# Reading an antibody interface with a Pasteurellaceae toxin

The target is a toxin from Pasteurellaceae, or possibly one domain of it: MYKLSALAHRDFLNILDYTENHFGAAQADSYAASLENTLNTLADSPLIGKKYTDLMGNPIMRFPHQQHMIFYRVRQNDIFVVRILHQQMETKLHITYN

The starting binder is an antibody Fv: VH: QVQLQESGPGLVKPSETLSLTCTVSGFSDNSFNIHWVRQAPGKGLEWLGVIVNSGHANYNTPFTSRLTISVDTSKNQFSLKLSSVTAADTAVYYCARARSHAFAHWGQGTLVTVSS VL: EIVLTQSPDFQSVTPKEKVTITCRASQSIGKALHWYQQKPDQSPKLLIKHASTLHSGIPSRFSGSGSGTDFTLTINSLEAEDAATYYCQQDKELPLTFGQGTKLEIK

Predicted structure:
Amino acid sequence: MYKLSALAHRDFLNILDYTENHFGAAQADSYAASLENTLNTLADSPLIGKKYTDLMGNPIMRFPHQQHMIFYRVRQNDIFVVRILHQQMETKLHITYN
Amino acid sequence: QVQLQESGPGLVKPSETLSLTCTVSGFSDNSFNIHWVRQAPGKGLEWLGVIVNSGHANYNTPFTSRLTISVDTSKNQFSLKLSSVTAADTAVYYCARARSHAFAHWGQGTLVTVSS
Amino acid sequence: EIVLTQSPDFQSVTPKEKVTITCRASQSIGKALHWYQQKPDQSPKLLIKHASTLHSGIPSRFSGSGSGTDFTLTINSLEAEDAATYYCQQDKELPLTFGQGTKLEIK
Repeated sequence: MYKLSALAHRDFLNILDYTENHFGAAQADSYAASLENTLNTLADSPLIGKKYTDLMGNPIMRFPHQQHMIFYRVRQNDIFVVRILHQQMETKLHITYN
Repeated sequence: QVQLQESGPGLVKPSETLSLTCTVSGFSDNSFNIHWVRQAPGKGLEWLGVIVNSGHANYNTPFTSRLTISVDTSKNQFSLKLSSVTAADTAVYYCARARSHAFAHWGQGTLVTVSS
Repeated sequence: EIVLTQSPDFQSVTPKEKVTITCRASQSIGKALHWYQQKPDQSPKLLIKHASTLHSGIPSRFSGSGSGTDFTLTINSLEAEDAATYYCQQDKELPLTFGQGTKLEIK
């Protein structure tokens, strides 16, 4: 089971709104289903993602899903999704500074 | 209810490629991960790698040059290919699926013997 | 790579007695440690996940404890059907690794 941060929940909704407006409701539904499937897969096998370190020095994971990057922390028996950002966006701008 | 079934040739000649398939059925969602684990006769368990629906895979370091794990999601089939095999690759090969990080589902295993 | 060392390698045990198996990690893994049972010619079976959580359908005589580097699997009243090899496994980081196994036999 995965858990979304407040920002990740808004990221998810914004992705669906964008997809619906530009590609229609059917594509938005398909993308939502595929994104949820990826989040559930990460909750079951979280180490498939790549290791990363945020500005605070805390471990974080990232995993690509189509045009987006999922950023999450591994917890005891689930994952905590921190952000879901378009791959064009710099991760340091939205999660960590250098 | 998830069922995993390994299949493939039981005998492979040295230097050839070992090729196995894991067929997945009975799952209640469209999210899955498949790990490959092997066990030499009388020995312990060795993790080989993992693949997910998207085709992203990770391999155990000693196998990165010889091992390919792939997926055909339209057939719910996952494949393992191990090239340049030797007698040291003789083992029972398992596919397994993790739930909440732990291997909750295992196939029954298939013995592959590497012999001339 | 995280090495898991189990103790003992094998143990002969009388039914109804308490059995303790340990697993030591070469570095801290928090609670990212799982226990499996494997009977001859069978696949491994998940017993305990996250060091101490009993998997669904596993008898309550099985329990797990520990955190960090030292972990214990306990069988409080051994039954004949518990004769098997037991493995610990970590998923703190790749590669995933297993302990060498502990074989339990019935006297």

Binder residues are labelled HC (heavy chain) or LC (light chain), and unlabelled residues belong to the toxin. Numbering runs sequentially along each chain. All structures and binding effects here are computed predictions, not experimental findings.

The site centres on a largely helical stretch of the toxin, running from polar Asn37, Thr41, Asp44 and Ser45 to hydrophobic Pro46, Leu47 and Ile48. Nearby are the strand residues Lys51, Phe63 and Pro64, and a loop carrying Gln76 and Asn77.

Each trial is compared with the parent sequence, meaning the best design so far.

## The hydrophobic patch and the edges of the site

Trial 1 combines HC Val52→Phe and HC Asn58→Trp in CDR-H2. Both original residues rest against Ile48, and the valine also meets Thr41. Does the pair leave affinity intact?

Result: No, predicted affinity drops sharply. No reliable bound structure emerges, so crowding by the large rings is only a guess.

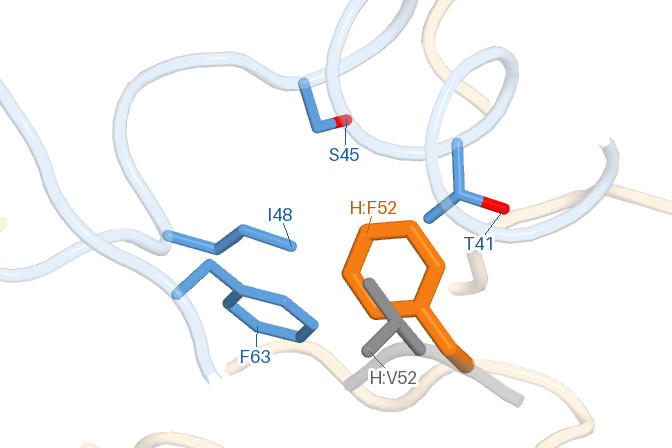
HC Val52→Phe near Thr41, Ile48 and Phe63, with the old side chain gray, the new one orange and target residues blue. The close-ups each come from a single predicted structure, whose polar contacts are dashed; the description keeps to bonds found in a majority of the models.

Trial 2 makes HC His101→Val and LC His50→Asn. Both histidines hydrogen-bond to the Gln76 backbone and touch Asn77, while HC His101 also engages Ala43, Asp44 and Pro46. Is this a better binder?

Result: No, it is predicted to be poorer. The valine keeps only the Asp44 backbone bond and Pro46 contact, the asparagine hardly reaches the Gln76 loop, and LC Glu93 loses its salt bridge to Lys51. Loosening both chains' hold on that loop may be the cost.

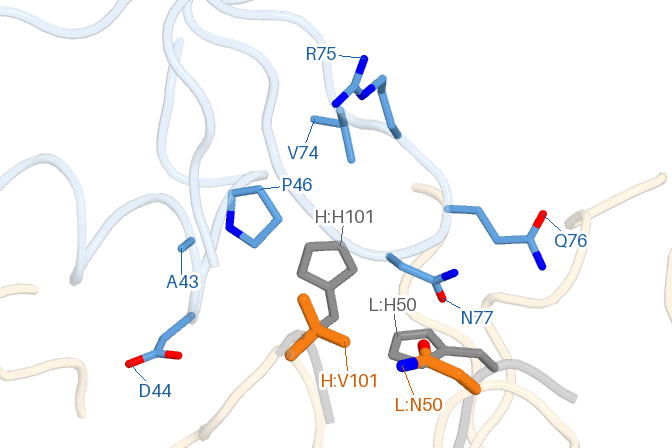
HC His101→Val and LC His50→Asn near Asp44, Pro46, Gln76 and Asn77.

Trial 3 makes HC Phe32→Leu and LC Asp91→Ser, at positions that only graze Thr41 and Leu47, respectively. Does this impair binding?

Result: No, predicted binding improves, and both substitutions join the parent sequence. The contacts remain marginal and do not explain the gain. Removing a charge beside hydrophobic Leu47 might help.

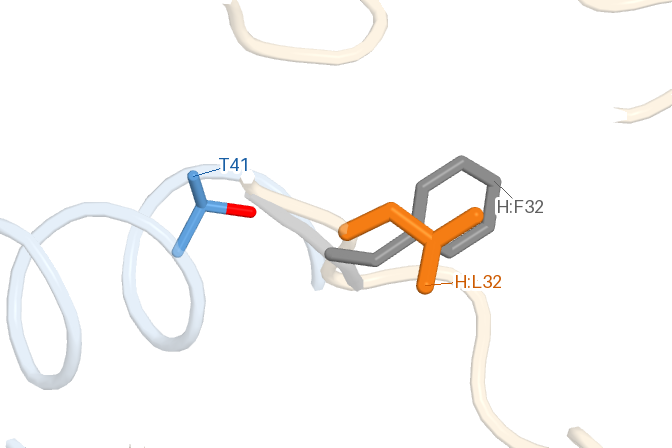
HC Phe32→Leu near Thr41.

Trial 4 pairs HC Asn58→Met with LC His50→Phe. The asparagine lies against Ile48, the histidine against Gln76 and Asn77. What is the effect on binding?

Result: Strongly unfavourable, by prediction. Methionine still meets Ile48, but phenylalanine touches only Gln76, and HC His56 slips off Ile48. Both replacements give up polar groups that these positions may need.

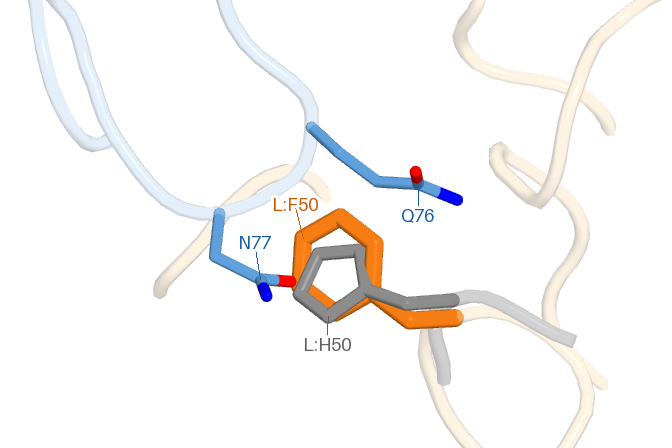
LC His50→Phe beside Gln76 and Asn77.

Trial 5 joins HC Asn58→Trp, at the Ile48 contact, with HC Ala98→Glu, where alanine just brushes Asp44 and Ser45. Stronger binder, weaker binder or no change?

Result: A much weaker predicted binder, with no dependable pose. Both variants carrying HC Trp58 share that fate, suggesting excess bulk, though glutamate could also repel Asp44.

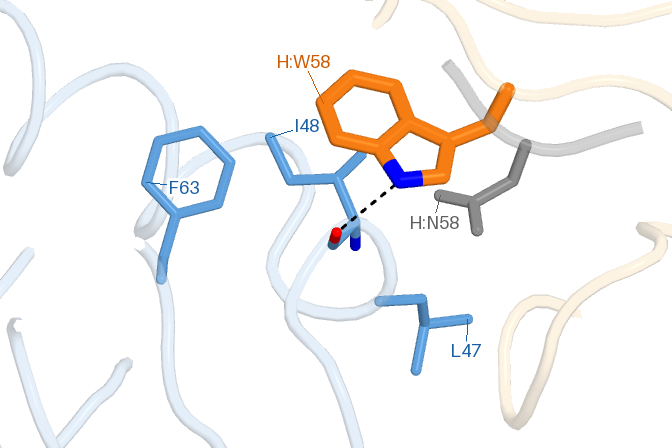
HC Asn58→Trp near Leu47, Ile48 and Phe63.

Trial 6 makes HC Asn30→His and LC Lys92→Trp, whose original residues skim Asn37 and Leu47, respectively. Is affinity preserved?

Result: No, computed affinity drops. The new rings remain just as peripheral, and the contacts offer no explanation.

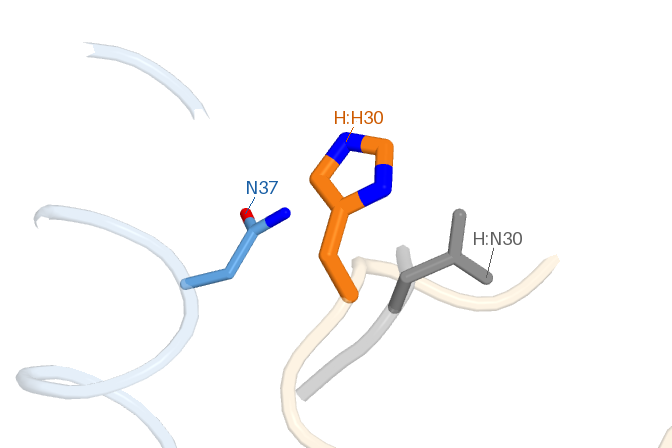
HC Asn30→His near Asn37.

## CDR-H3 at Asp44, Ser45 and Pro46

Trial 7 combines HC His101→Trp with LC Leu94→Lys. The histidine bonds to the backbones of Ala43, Asp44 and Gln76, while the leucine sits on Leu47. Does this version outperform the parent sequence?

Result: No, it is expected to bind less well. Tryptophan reaches Val74 but loses Gln76 and Asn77, while lysine keeps Leu47 and bonds to its backbone. HC His56 loses Ile48 and LC His50 loses Asn77, suggesting that the new side chains disturb the wider fit.

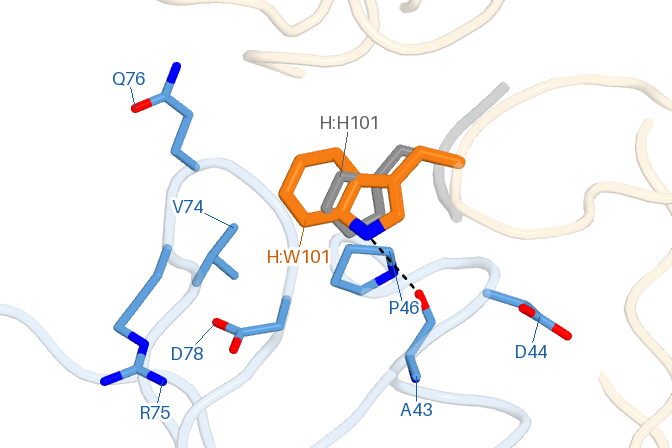
HC His101→Trp among Ala43, Asp44, Pro46 and Val74.

Trial 8 tests HC His101→Tyr alone, replacing the same histidine between the Ala43 stretch and the Gln76 loop. Is binding impaired?

Result: Yes, predicted binding is impaired. Tyrosine bonds to the Ser45 and Leu47 backbones instead. HC Asn33 and HC His35 lose their hydrogen bonds to Ser45, with HC Asn33 switching to Asp44. The larger ring apparently fits only by rearranging this polar network.

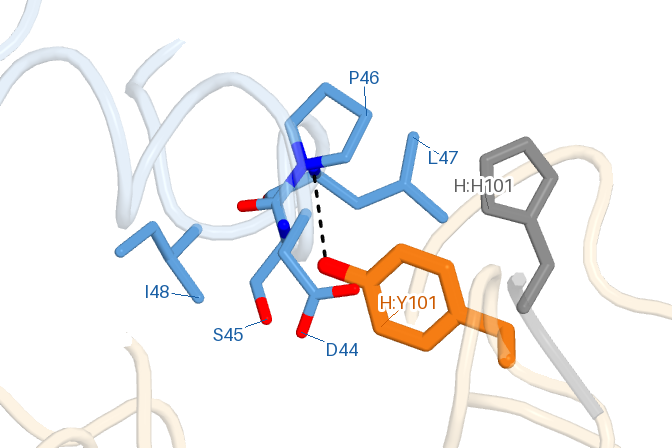
HC His101→Tyr near Ser45, Pro46 and Leu47, with the old binder laid onto the new pose.

Trial 9 repeats HC His101→Tyr alongside HC His56→Met, where histidine covers Ile48, Phe63 and Pro64. How does binding respond?

Result: Modelled binding suffers badly. Methionine keeps those partners, while tyrosine again turns toward Ser45 and Leu47, and HC His35 again loses Ser45. The deeper loss than with tyrosine alone hints that a flexible chain replaces the HC His56 ring poorly.

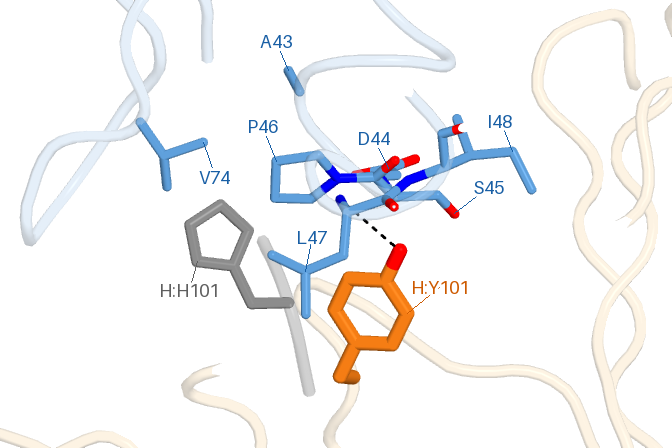
HC His101→Tyr near Ser45, Pro46, Leu47 and Ile48.

Trial 10 makes HC Ala98→Ser and HC Arg99→Gly. The alanine lightly touches Asp44 and Ser45, and the arginine forms a salt bridge with Asp44. Is binding stronger, weaker or unchanged?

Result: Far weaker, as predicted by the model. Serine bonds to Asp44 and Ser45, and HC Arg97 takes over the salt bridge, yet HC His35, HC Ser100 and HC His101 lose bonds to Ser45, Asp44 and Ala43, respectively. Glycine may leave the loop too flexible to hold its arrangement.

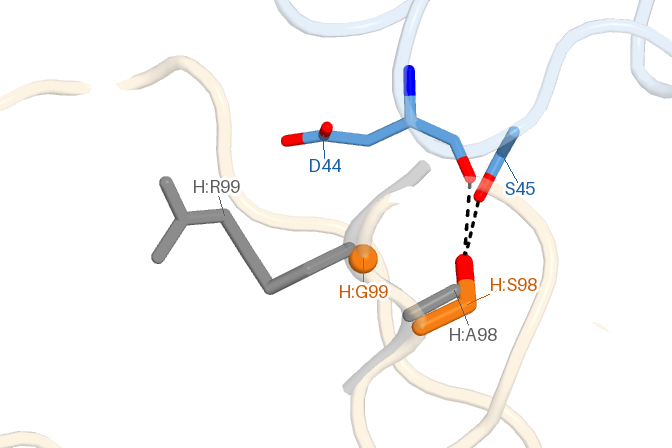
HC Ala98→Ser and HC Arg99→Gly beside Asp44 and Ser45.

## The Asn37 and Thr41 face and its neighbours

Trial 11 makes HC Asn53→Glu in CDR-H2, where asparagine has no consistent contact with the toxin. Does affinity stay as it is?

Result: No, predicted affinity increases, and the substitution enters the parent sequence. Glutamate lies against Thr41 and hydrogen-bonds to it, although HC Ser31 loses a contact with Asn40. The longer side chain probably spans a gap that asparagine cannot.

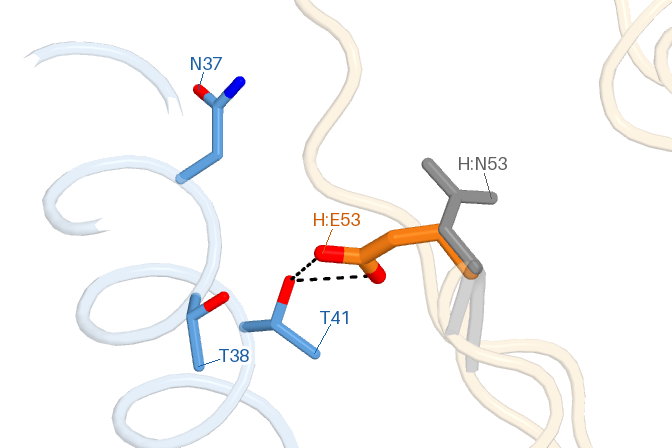
HC Asn53→Glu near Asn37, Thr38 and Thr41.

Trial 12 pairs HC Ser31→Leu with LC Leu94→Val. The serine now touches Asn37 and bonds to Thr41, while LC Leu94 meets Leu47. Is this the better binder?

Result: No, it is predicted to be far poorer. HC Leu31 bonds to Asn37 and Thr41 only through its backbone, and valine retains Leu47. Despite new contacts elsewhere, HC Asn33 loses its Ser45 bond, and HC His56 and HC Asn58 leave Ile48. Either the missing hydroxyl or the shorter valine could be responsible.

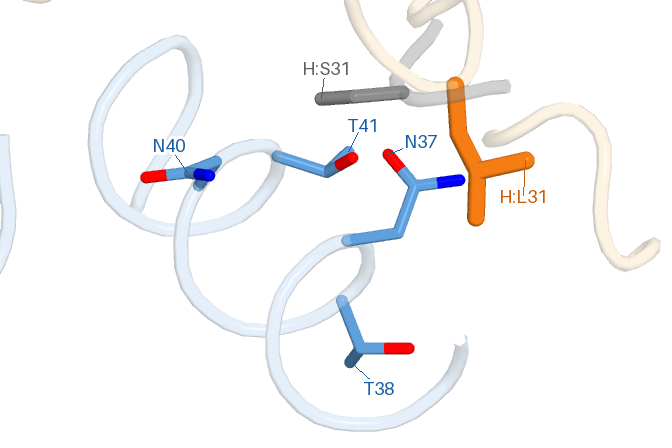
HC Ser31→Leu beside Asn37, Asn40 and Thr41.

Trial 13 makes HC Asn30→Ser, at the fringe of Asn37, and HC His101→Phe, where histidine links Ala43, Asp44 and Gln76. Does the pair harm binding?

Result: Yes, computed binding is severely impaired. Serine stays peripheral. Phenylalanine keeps the Asp44 backbone bond and contacts Ala43, Pro46, Val74 and Asp78, while HC His56 loses Ile48. As with tryptophan and tyrosine, ring size is a plausible problem.

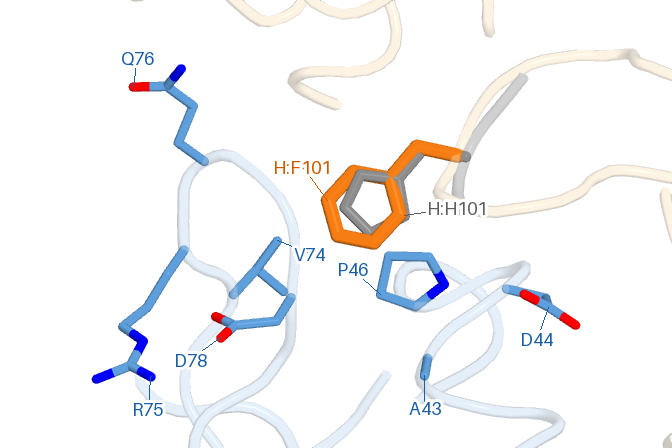
HC His101→Phe among Ala43, Pro46, Val74 and Asp78.

Trial 14 combines HC Val52→Ile, against Thr41 and Ile48, with LC Leu94→Val, against Leu47. What do these substitutions do to binding?

Result: The predicted effect is very unfavourable. Both positions keep their partners, isoleucine adds Phe63, and polar contacts appear elsewhere, though HC His56 loses Pro64. That hardly explains so large a drop. LC Val94 is shared with trial 12, making it a suspect, but it is not tested alone.

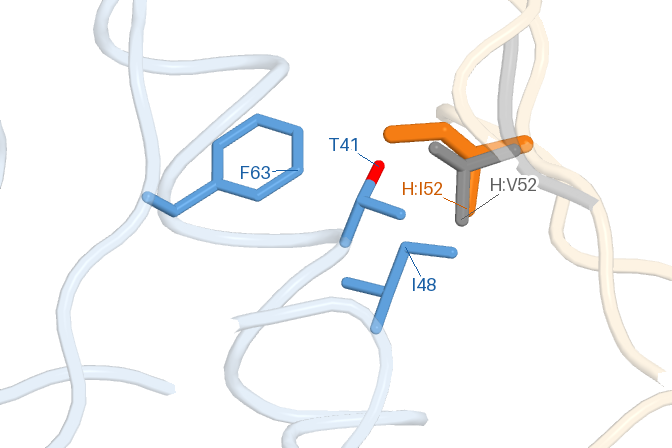
HC Val52→Ile near Thr41, Ile48 and Phe63.

## The heavy-chain loops across the site

Trial 15 makes HC Ala98→Met and HC His101→Asn. The alanine scarcely reaches Asp44 and Ser45, while the histidine bonds to Ala43, Asp44 and Gln76 and touches Pro46 and Asn77. Stronger, weaker or no change?

Result: A stronger predicted binder, and both substitutions pass into the parent sequence. Methionine settles against Ser45, and asparagine keeps only the Asp44 backbone bond and Pro46 contact. HC Glu53 gains a bond to Asn37, while HC Asn33 loses its bond to Ser45. Methionine may fill spare room while compact asparagine preserves the loop, but their contributions cannot be separated.

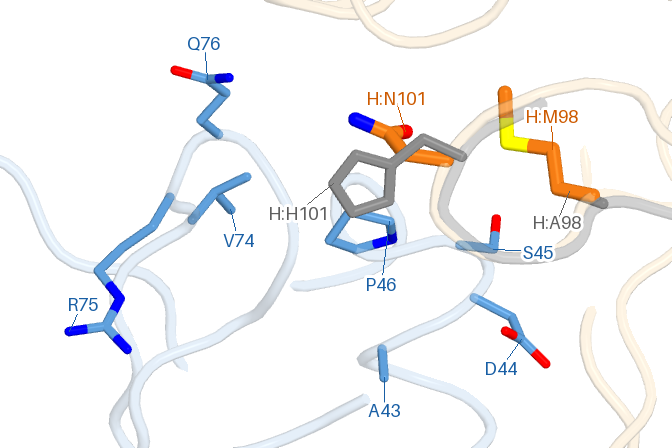
HC His101→Asn and HC Ala98→Met near Asp44, Ser45, Pro46 and Gln76.

Trial 16 makes HC Leu32→Phe, restoring the starting residue where leucine only grazes Thr41. Does this leave affinity intact?

Result: Yes, predicted affinity is about the same, and the parent sequence keeps leucine. Phenylalanine is equally marginal, which suggests that LC Asp91→Ser supplies the gain in trial 3.

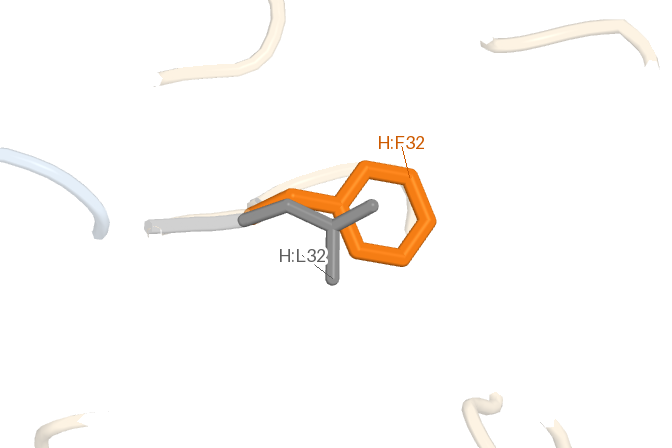
HC Leu32→Phe, with no target residue close enough to draw.

Trial 17 makes HC Met98→Lys and HC Asn101→Arg. Methionine rests on Ser45, and asparagine engages Asp44 and Pro46. Does this version bind better?

Result: No, it is expected to bind much more poorly. Arginine adds bonds to the Arg75, Gln76 and Asp78 backbones, but lysine makes little contact, and HC Asn30, HC Ser31 and HC Glu53 lose their bonds to Asn37. Accommodating these long, charged side chains may pull the binder away from that helix.

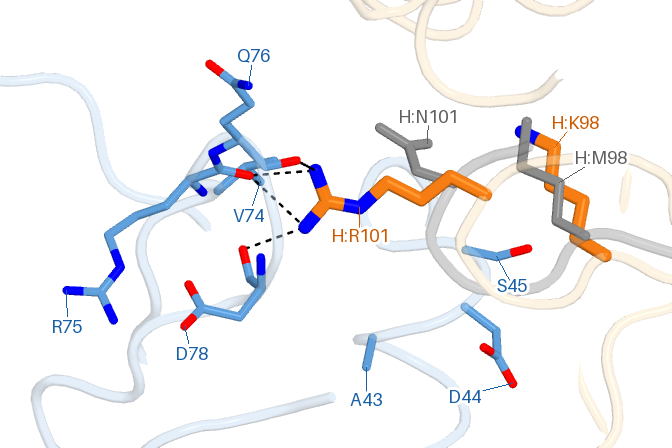
HC Asn101→Arg and HC Met98→Lys near Asp44, Ser45, Arg75, Gln76 and Asp78.

Trial 18 tests HC His56→Tyr, where histidine lies across Ile48, Phe63 and Pro64. Does it impair binding?

Result: No, predicted binding is essentially unchanged, and histidine stays. Tyrosine loses Ile48 but keeps Phe63 and Pro64, so either flat ring seems to suit this surface.

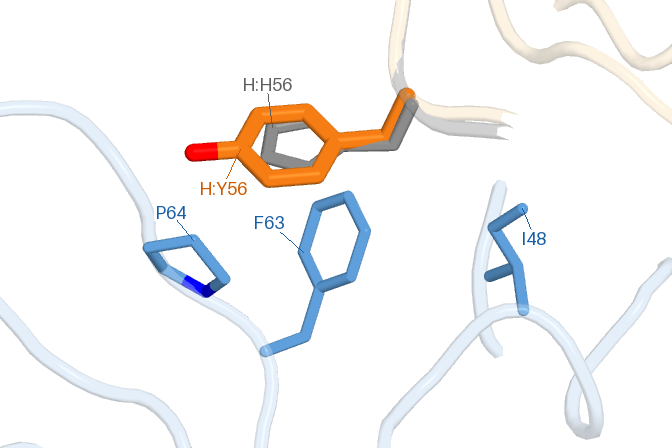
HC His56→Tyr beside Ile48, Phe63 and Pro64.

## What this toxin wants from a binder

The best design carries HC Phe32→Leu, HC Asn53→Glu, HC Ala98→Met, HC His101→Asn and LC Asp91→Ser, and is predicted to bind far better than the start.

Its sequence is: VH: QVQLQESGPGLVKPSETLSLTCTVSGFSDNSLNIHWVRQAPGKGLEWLGVIVESGHANYNTPFTSRLTISVDTSKNQFSLKLSSVTAADTAVYYCARMRSNAFAHWGQGTLVTVSS VL: EIVLTQSPDFQSVTPKEKVTITCRASQSIGKALHWYQQKPDQSPKLLIKHASTLHSGIPSRFSGSGSGTDFTLTINSLEAEDAATYYCQQSKELPLTFGQGTKLEIK

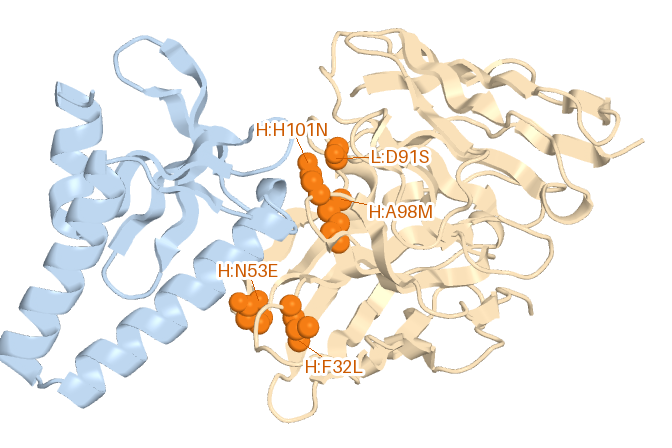
The final complex, with the target pale blue, the binder pale orange and side chains that differ from the start as orange spheres.

At the centre, the predictions favor a CDR-H3 that holds Asp44 through the HC Arg99 salt bridge and the backbones of HC Ser100 and HC Asn101. Methionine at HC 98 works together with a compact polar residue at HC 101, while HC His35 bonds to Ser45. Along Asn37 and Thr41, they favor hydrogen-bonding side chains: small serine at HC 31 and longer glutamate at HC 53, the only substitution to improve predicted binding when tested alone.

Around the hydrophobic patch, they favor valine at HC 52, histidine or tyrosine at HC 56, leucine at LC 94 and probably neutral serine at LC 91. LC Lys31 and LC His50 cover Gln76.

The predictions argue against large aromatics at HC 101. With less certainty, because the substitutions come in pairs, they also discourage extra bulk at HC 52 and HC 58, charge at HC 98, glycine at HC 99, and replacing LC His50 or LC Leu94. Several variants gain contacts yet lose predicted affinity, so judge each new side chain by what happens across the whole interface.